Antibody mutants against a DUF1858 domain-containing protein

The target was a DUF1858 domain-containing protein from a Nitrospirota bacterium.

Target sequence: MLKKMKKEDINPDTKISALLQEHPELMDFFLSLGLCGCEYGHDPSLGWPLWRAAKEKNLQVKELIEEIKKRLP

Starting Fv, with heavy chain (HC) and light chain (LC) each numbered sequentially: VH: EVQLQQSGAEIVRSGASVKLSCAASGFDVKDAYIHWVKQRPEQGLEWIGWIMALLGQSAYAPKFQGKATMTADTSSNTAYLQLSRLTSEDTAVYFCNGVEFDEDDTESNYWGQGTTLTVSS VL: DVLMTQTPLSLPVSLGDQASISCRSSQSLANDKYGLPLEWYLQKPGQSPKLLIYKISERFSGVPDRFSGSGSGTDFTLKISRVEAEDLGVYYCFQVAHFPLTFGGGTKLEIK

Backbone model:
């Protein structure tokens, strides 16, 4: 049995795919950042850790994590 | 070793349906897009669509909407292509193609060996 | 749908020749927000296609440096600096910039 990822477990090394598997409601948020553009079937960003996603979008990873946590119950 | 093993050749009557399989080893289908590609005898490649099992999403080329149905079973690590209301136009080799999500910028690109479908009248 | 037109349809060569294959799209491919939107594949007889070039000019793992891709907008080129016997087969360009994704019609590289 896979355990659910807790809000507190989210860190810069957490993969976007792991987040979306546990929290599919985050999909619209990542799309708004220009991540997970699935229409191509070639977007590698689902495999990225959050620090990489932040770097590629000129964001601070700490702020990205805070925004993710705000959207989780 | 990464492999996509496709099911064996099929001969099916016109009007019937068939379900082709693409079994992955060495990676999880949940970590990839699975594309399907059609190649008629001595013809070029046609893109059918992709399925992404992680989020239950798929997209079909308009030509194949209503003809093709892609599914995936993560417990068996296998992707499927179902073709309905078969006609002679469906006689072709069908390939699956896997593109993993990869954190290291390493492009992954894996191909099954193809399944030959022959539609008899 | 974006039409991908390859020329020539057949390219006869001698081993050691330079070869050049053209792919032209009916719309600009510059609208790719996740990368450069064109790939090249080689399909040898009886085999599945294999990726050679992605992102217009990036060689896939294990692809020899005699293969190079270039281009932008609507015009793209694959070059082979010195053709070897293992390079024979059908080359396809593939665009991933516009839905639906589309292949070019293919260029057969064959011995004179």
């Amino acid at each position: 049995m896979l355990k659910k990822m807790k809000k507190e477990d989210i860190n810069p090394d957490t993969k976007i795919s792991a987040l979306l598997q546990e929290h599919p409601e985050l999909m619209d948020f990542f799309l708004s950042l220009g991540l997970c553009g699935c229409e191509y079937g070639h977007d590698p960003s689902l495999g990225w850790p959050l620090w990489r996603a932040a770097k590629e979008k000129n964001l601070q990873v700490k702020e990205l994590i805070e925004e993710i946590k705000k959207r989780l119950p | 070793e990464v492999q996509l093993q496709q099911s064996g050749a099929e001969i099916v009557r016109s009007g019937a349906s068939v379900k082709l399989s693409c079994a992955a080893s060495g990676f999880d289908v949940k970590d990839a897009y699975i594309h399907w590609v059609k190649q008629r005898p001595e013809q070029g490649l046609e893109w059918i669509g992709w399925i992404m099992a992680l989020l239950g999403q798929s997209a079909y080329a308009p030509k194949f909407q209503g003809k093709a149905t892609m599914t995936a079973d993560t417990s068996s690590n296998t992707a499927y292509l179902q073709l309905s209301r078969l006609t002679s136009e469906d006689t072709a080799v069908y390939f699956c193609n896997g593109v993993e999500f990869d954190e290291d910028d390493t492009e992954s690109n894996y191909w099954g060996q193809g399944t030959t479908l022959t539609v008899s009248s | 749908d974006v039409l991908m037109t390859q020329t020539p349809l057949s390219l006869p060569v001698s081993l050691g020749d330079q070869a050049s294959i053209s792919c032209r799209s009916s719309q600009s491919l510059a609208n790719d927000k996740y990368g450069l939107p064109l790939e090249w594949y080689l399909q040898k007889p009886g085999q599945s296609p294999k990726l050679l070039i992605y992102k217009i000019s990036e060689r896939f793992s294990g692809v020899p440096d005699r293969f190079s891709g270039s281009g932008s907008g609507t015009d793209f080129t694959l070059k082979i600096s010195r053709v070897e016997a293992e390079d024979l087969g059908v080359y396809y360009c593939f665009q991933v910039a516009h839905f639906p994704l589309t292949f070019g019609g293919g260029t057969k590289l064959e011995i004179k």

All structures and binding effects described here came from computer prediction, not from experiment.

1. HC D105P and LC Y34G were applied to the starting design, the initial baseline. HC Asp105 formed a salt bridge with target Arg52, while LC Tyr34 hydrogen-bonded to the backbone of target Gly34 and lay against Gly37, Tyr40 and Asp43. Predicted binding was about the same. The proline only grazed Arg52 and the glycine made no lasting contact, suggesting that neither original side chain was essential here.

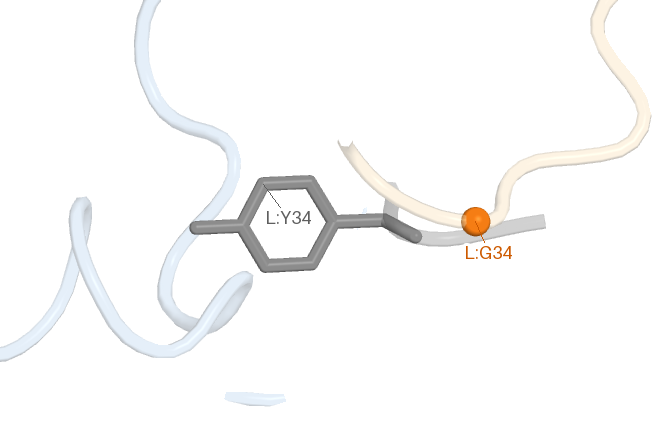
LC Y34G with no target residue near enough to draw, in a scheme showing old side chains gray, new ones orange and target residues blue. Dashes in these pictures mark polar contacts in a single prediction; the text counts only contacts that most of the models share.

2. LC D32S changed a residue with no stable target contact, and LC A97S one that brushed target Tyr40. Computed binding held level. The serines behaved like their predecessors, their hydroxyls apparently finding no target partner.

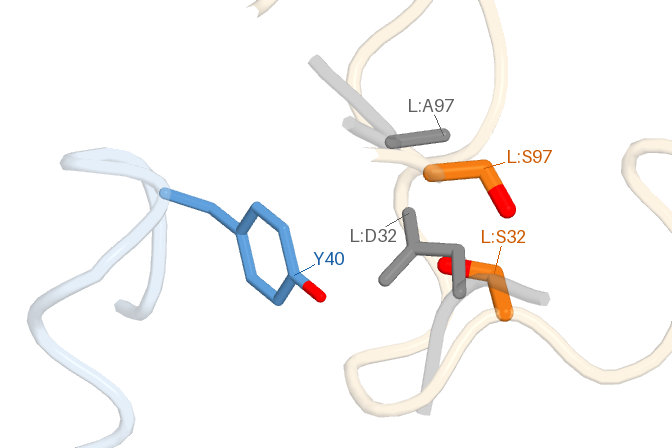
LC A97S and D32S with target Tyr40.

3. LC Y34H replaced the tyrosine spanning target Gly34, Gly37, Tyr40 and Asp43, and LC A97I enlarged the alanine beside Tyr40. Expected affinity hardly moved. Both new residues rested against Tyr40, so the isoleucine's added contact may have offset the histidine's narrower reach.

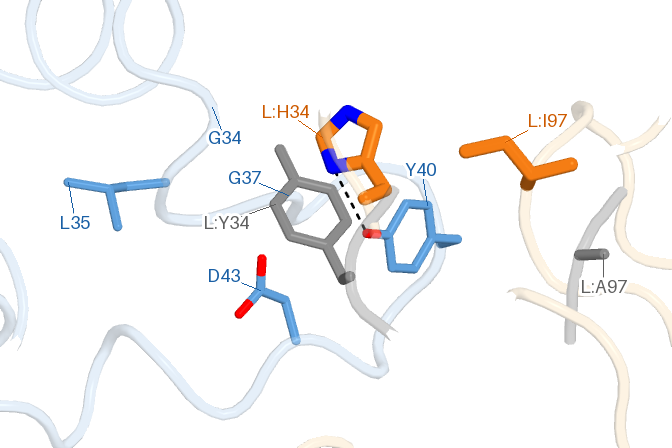
LC Y34H and A97I with target Gly34, Leu35, Gly37, Tyr40 and Asp43.

4. HC Y33T and F101Q exchanged two aromatic residues for smaller polar ones. HC Tyr33 covered target Cys38, Gly41 and His42, and HC Phe101 touched target Leu46. The mutant was predicted to bind worse. Its placement on the target was uncertain, but lost ring surface at either position was a plausible cause.

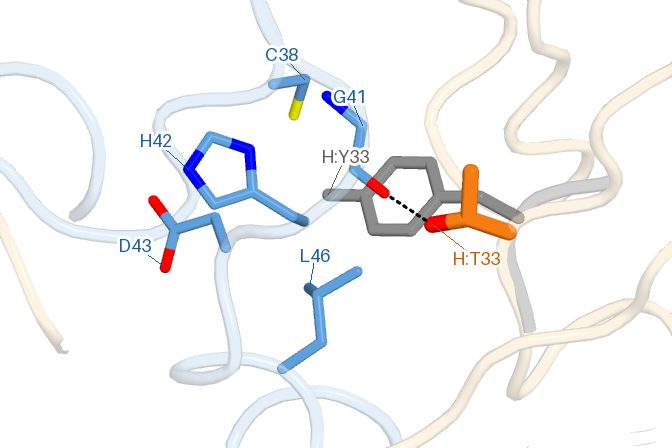
HC Y33T with target Cys38, Gly41, His42, Asp43 and Leu46.

5. HC K30A shortened a lysine with no persistent target contact, and HC F101Y added a hydroxyl to the ring touching target Leu46. Computed binding was essentially unchanged. The alanine skimmed target Gln21, while the tyrosine lay against target His42, Asp43 and Pro44 and hydrogen-bonded to His42. HC Tyr33 lost its contact with His42, so gains and losses may have cancelled.

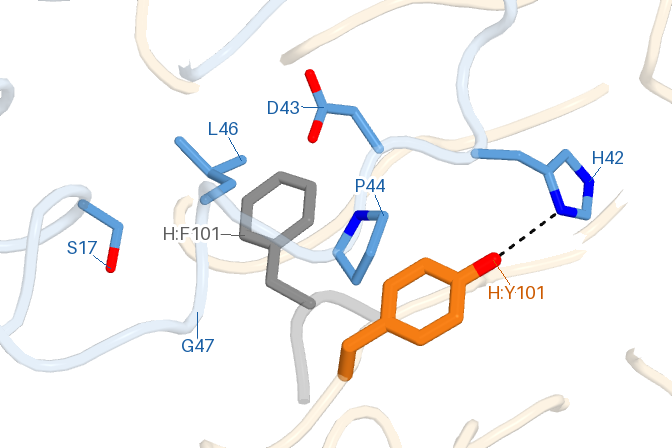
HC F101Y with target Ser17, His42, Asp43, Pro44, Leu46 and Gly47.

6. HC K30L altered the same unengaged lysine, and LC E39Q neutralized a glutamate hydrogen-bonded to target His42. This mutant was predicted to bind about as well as the baseline. The leucine reached target Gln21, while the glutamine kept only a faint contact with His42. Either both effects were small or they balanced.

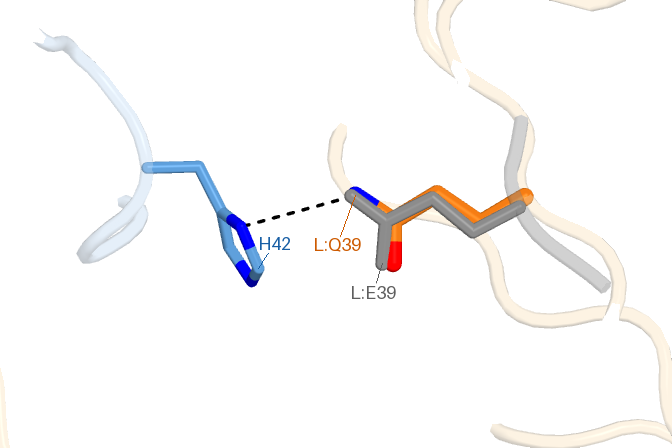
LC E39Q with target His42.

7. HC F101H, LC K33H and LC Y34F came together. HC Phe101 touched target Leu46, LC Lys33 grazed target Glu39, and LC Tyr34 hydrogen-bonded to the target Gly34 backbone. Predicted binding was weaker, and no reliable binding geometry emerged. Since mutants 1 and 3 had tolerated losing the tyrosine, suspicion fell more on the histidines, particularly the one replacing a hydrophobic ring.

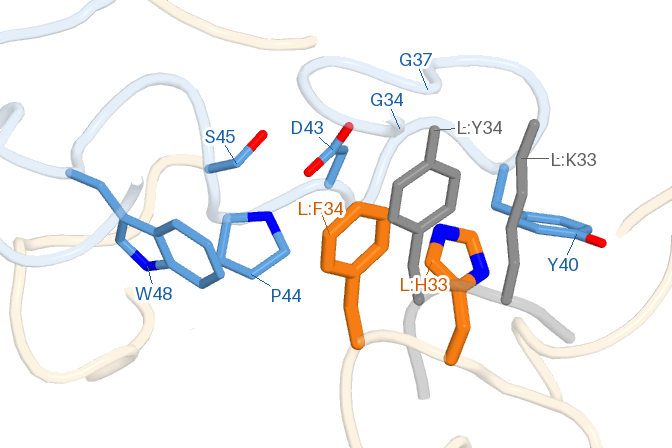
LC Y34F and K33H with target Gly34, Gly37, Tyr40, Asp43, Pro44, Ser45 and Trp48.

8. HC L54I and L55Q were combined with LC D32N. HC Leu54 leaned on target Ser17 and Gln21, HC Leu55 on target Leu20, and LC Asp32 had no regular partner. Computed binding went down. The modelled complex was too uncertain to read, though altered branching and added polarity may have spoiled the leucines' fit against this target helix.

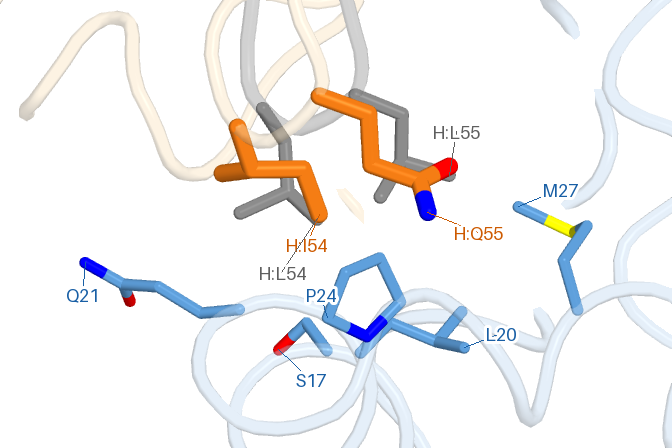
HC L55Q and L54I with target Ser17, Leu20, Gln21, Pro24 and Met27.

9. HC D28E and D31L changed two CDR-H1 aspartates lacking stable target contacts, and HC F101Y again changed the ring on target Leu46. The combination was predicted to boost binding and became the baseline. HC Leu31 settled against target Gln21, which HC Glu28 just reached, and HC Tyr101 covered target His42, Asp43 and Pro44. Because F101Y had brought no predicted gain in mutant 5, the CDR-H1 mutations probably contributed, alone or with the tyrosine.

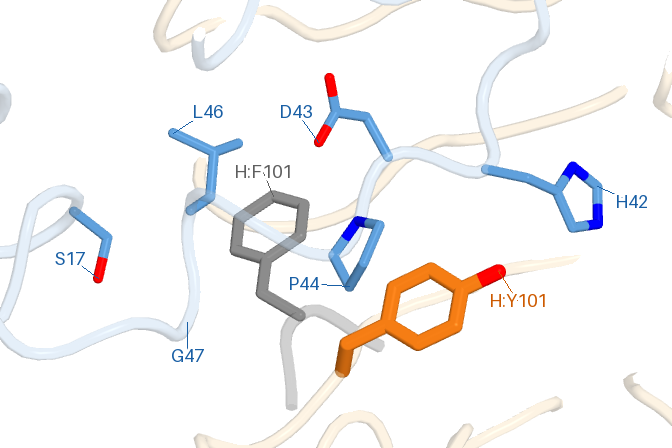
HC F101Y with target Ser17, His42, Asp43, Pro44, Leu46 and Gly47.

10. HC Q57R lengthened a glutamine that lightly touched target Leu31, Cys36 and Gly37, and LC N31G removed a side chain grazing target Tyr40. Predicted binding was much stronger, and this mutant became the baseline. The arginine hydrogen-bonded to the backbone of target Cys36 and Cys38 and lay along Gly37, plausibly because its long reach and hydrogen-bond donors suited the loop's carbonyls. The glycine made no lasting contact but may have let CDR-L1 adjust, as LC Leu36 now met target Pro44. Neither mutation was tested alone.

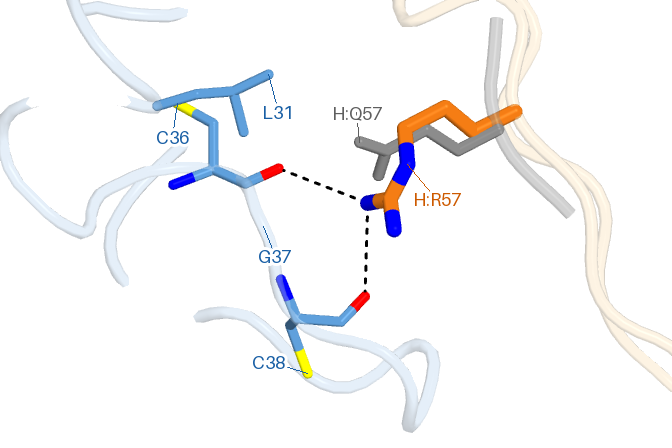
HC Q57R with target Leu31, Cys36, Gly37 and Cys38.

11. HC E100Q and E107M removed two negative charges from CDR-H3. HC Glu100 had no consistent target contact, and HC Glu107 brushed target His42. The pair was expected to reduce affinity. Both replacements kept the same marginal roles, and HC Tyr101 even gained a hydrogen bond to His42, so the contacts did not explain the result.

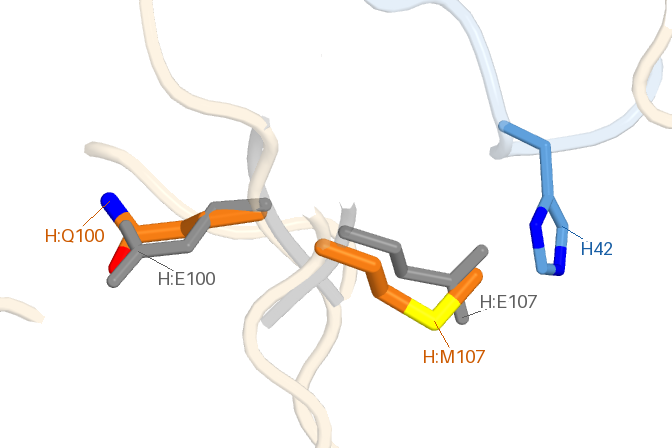
HC E107M and E100Q with target His42.

12. HC Y101F removed the hydroxyl from the ring over target His42, Asp43 and Pro44, and LC L101F enlarged a leucine resting on target Tyr40. Computed binding went down. The HC phenylalanine kept the tyrosine's contacts, but the LC one shifted to target Gly41 and His42, while HC Trp50 lost its hydrogen bond to the target Glu39 backbone. Crowding by the LC ring was a possible cause, although the missing hydroxyl could also have mattered.

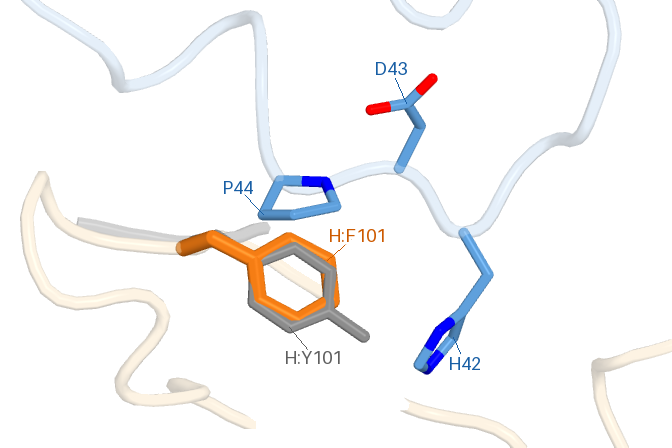
HC Y101F with target His42, Asp43 and Pro44.

13. LC K33S shortened a lysine that skimmed target Gly34, and LC V96I added a carbon to the valine against target His42. The mutant was predicted to bind better and became the baseline. The serine had no stable contact, while the isoleucine stayed on His42 and perhaps filled the space more snugly. The hydrogen bond from LC Glu39 to His42 disappeared, again seeming dispensable, as in mutant 6.

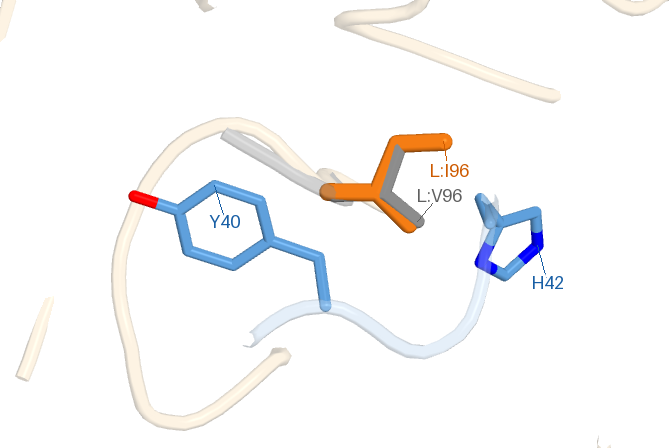
LC V96I with target Tyr40 and His42.

14. HC L54N, HC R57V and LC L101F altered three contact residues. HC Leu54 covered target Ser17, Leu20 and Gln21, HC Arg57 bonded to the target backbone at Cys36 and Cys38, and LC Leu101 touched target Tyr40. Predicted binding was far weaker, with no dependable placement on the target. Any of them could have contributed: asparagine was polar, valine could not make the arginine's hydrogen bonds, and phenylalanine was bulkier.

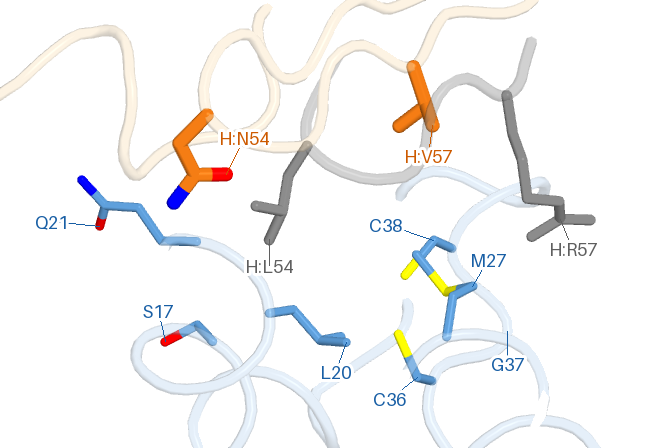
HC L54N and R57V with target Ser17, Leu20, Gln21, Met27, Cys36, Gly37 and Cys38.

15. HC L54S shrank the leucine on target Ser17, Leu20 and Gln21. HC D105S replaced an aspartate that now touched target Pro44, hydrogen-bonded to Trp48 and formed a salt bridge with Arg52. Together they were predicted to diminish binding greatly. HC Ser54 kept only Gln21, HC Ser105 kept only the Trp48 bond, and HC Arg57 lost its bond to target Cys38. Mutant 1 had tolerated losing the salt bridge, which pointed toward the leucine, although the aspartate had since gained partners.

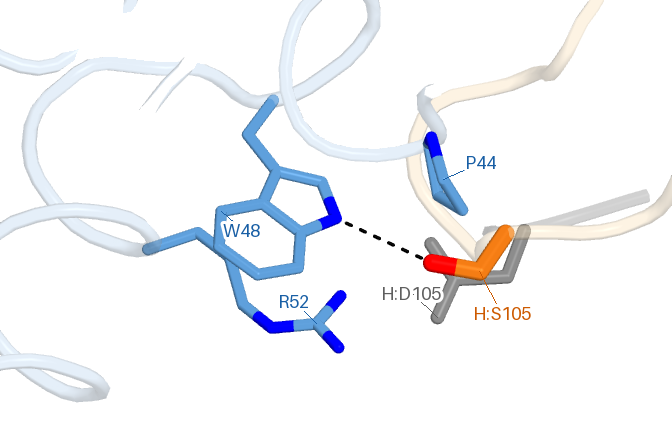
HC D105S with target Pro44, Trp48 and Arg52.

Mutant 13 was the best design overall and was predicted to bind far better than the start. It carried HC D28E, D31L, Q57R and F101Y, and LC N31G, K33S and V96I.

Final sequence: VH: EVQLQQSGAEIVRSGASVKLSCAASGFEVKLAYIHWVKQRPEQGLEWIGWIMALLGRSAYAPKFQGKATMTADTSSNTAYLQLSRLTSEDTAVYFCNGVEYDEDDTESNYWGQGTTLTVSS VL: DVLMTQTPLSLPVSLGDQASISCRSSQSLAGDSYGLPLEWYLQKPGQSPKLLIYKISERFSGVPDRFSGSGSGTDFTLKISRVEAEDLGVYYCFQIAHFPLTFGGGTKLEIK

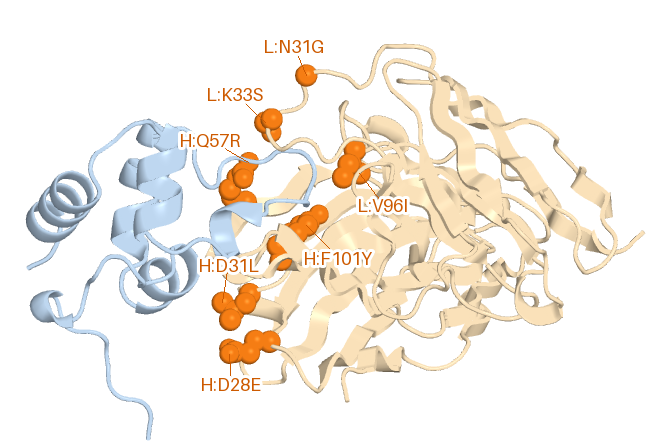
The final complex, with the target pale blue, the binder pale orange and side chains differing from the start as orange spheres.

The predictions favored a binder that gripped the target loop from Cys36 to Asp43 through its backbone, using a long hydrogen-bond donor at HC Arg57 alongside HC His35 and Trp50. They favored aromatic rings at HC Tyr33 and Tyr101 over the target's Gly41 to Leu46 stretch, and aliphatic side chains at LC Ile96 and Leu101 against target His42 and Tyr40. HC Leu54 and Leu55 supplied hydrophobic cover for target Ser17, Leu20, Gln21 and Met27, while the acidic HC Asp105 paired with target Trp48 and Arg52.

Substitutions to avoid, on these predictions, were any replacement tried for HC Leu54, polar residues at HC 55, threonine at HC 33, glutamine or histidine at HC 101, valine at HC 57, phenylalanine at LC 101, and loss of CDR-H3 acids in the best designs. Each was tested only alongside other mutations, so the predictions argued most firmly against those combinations.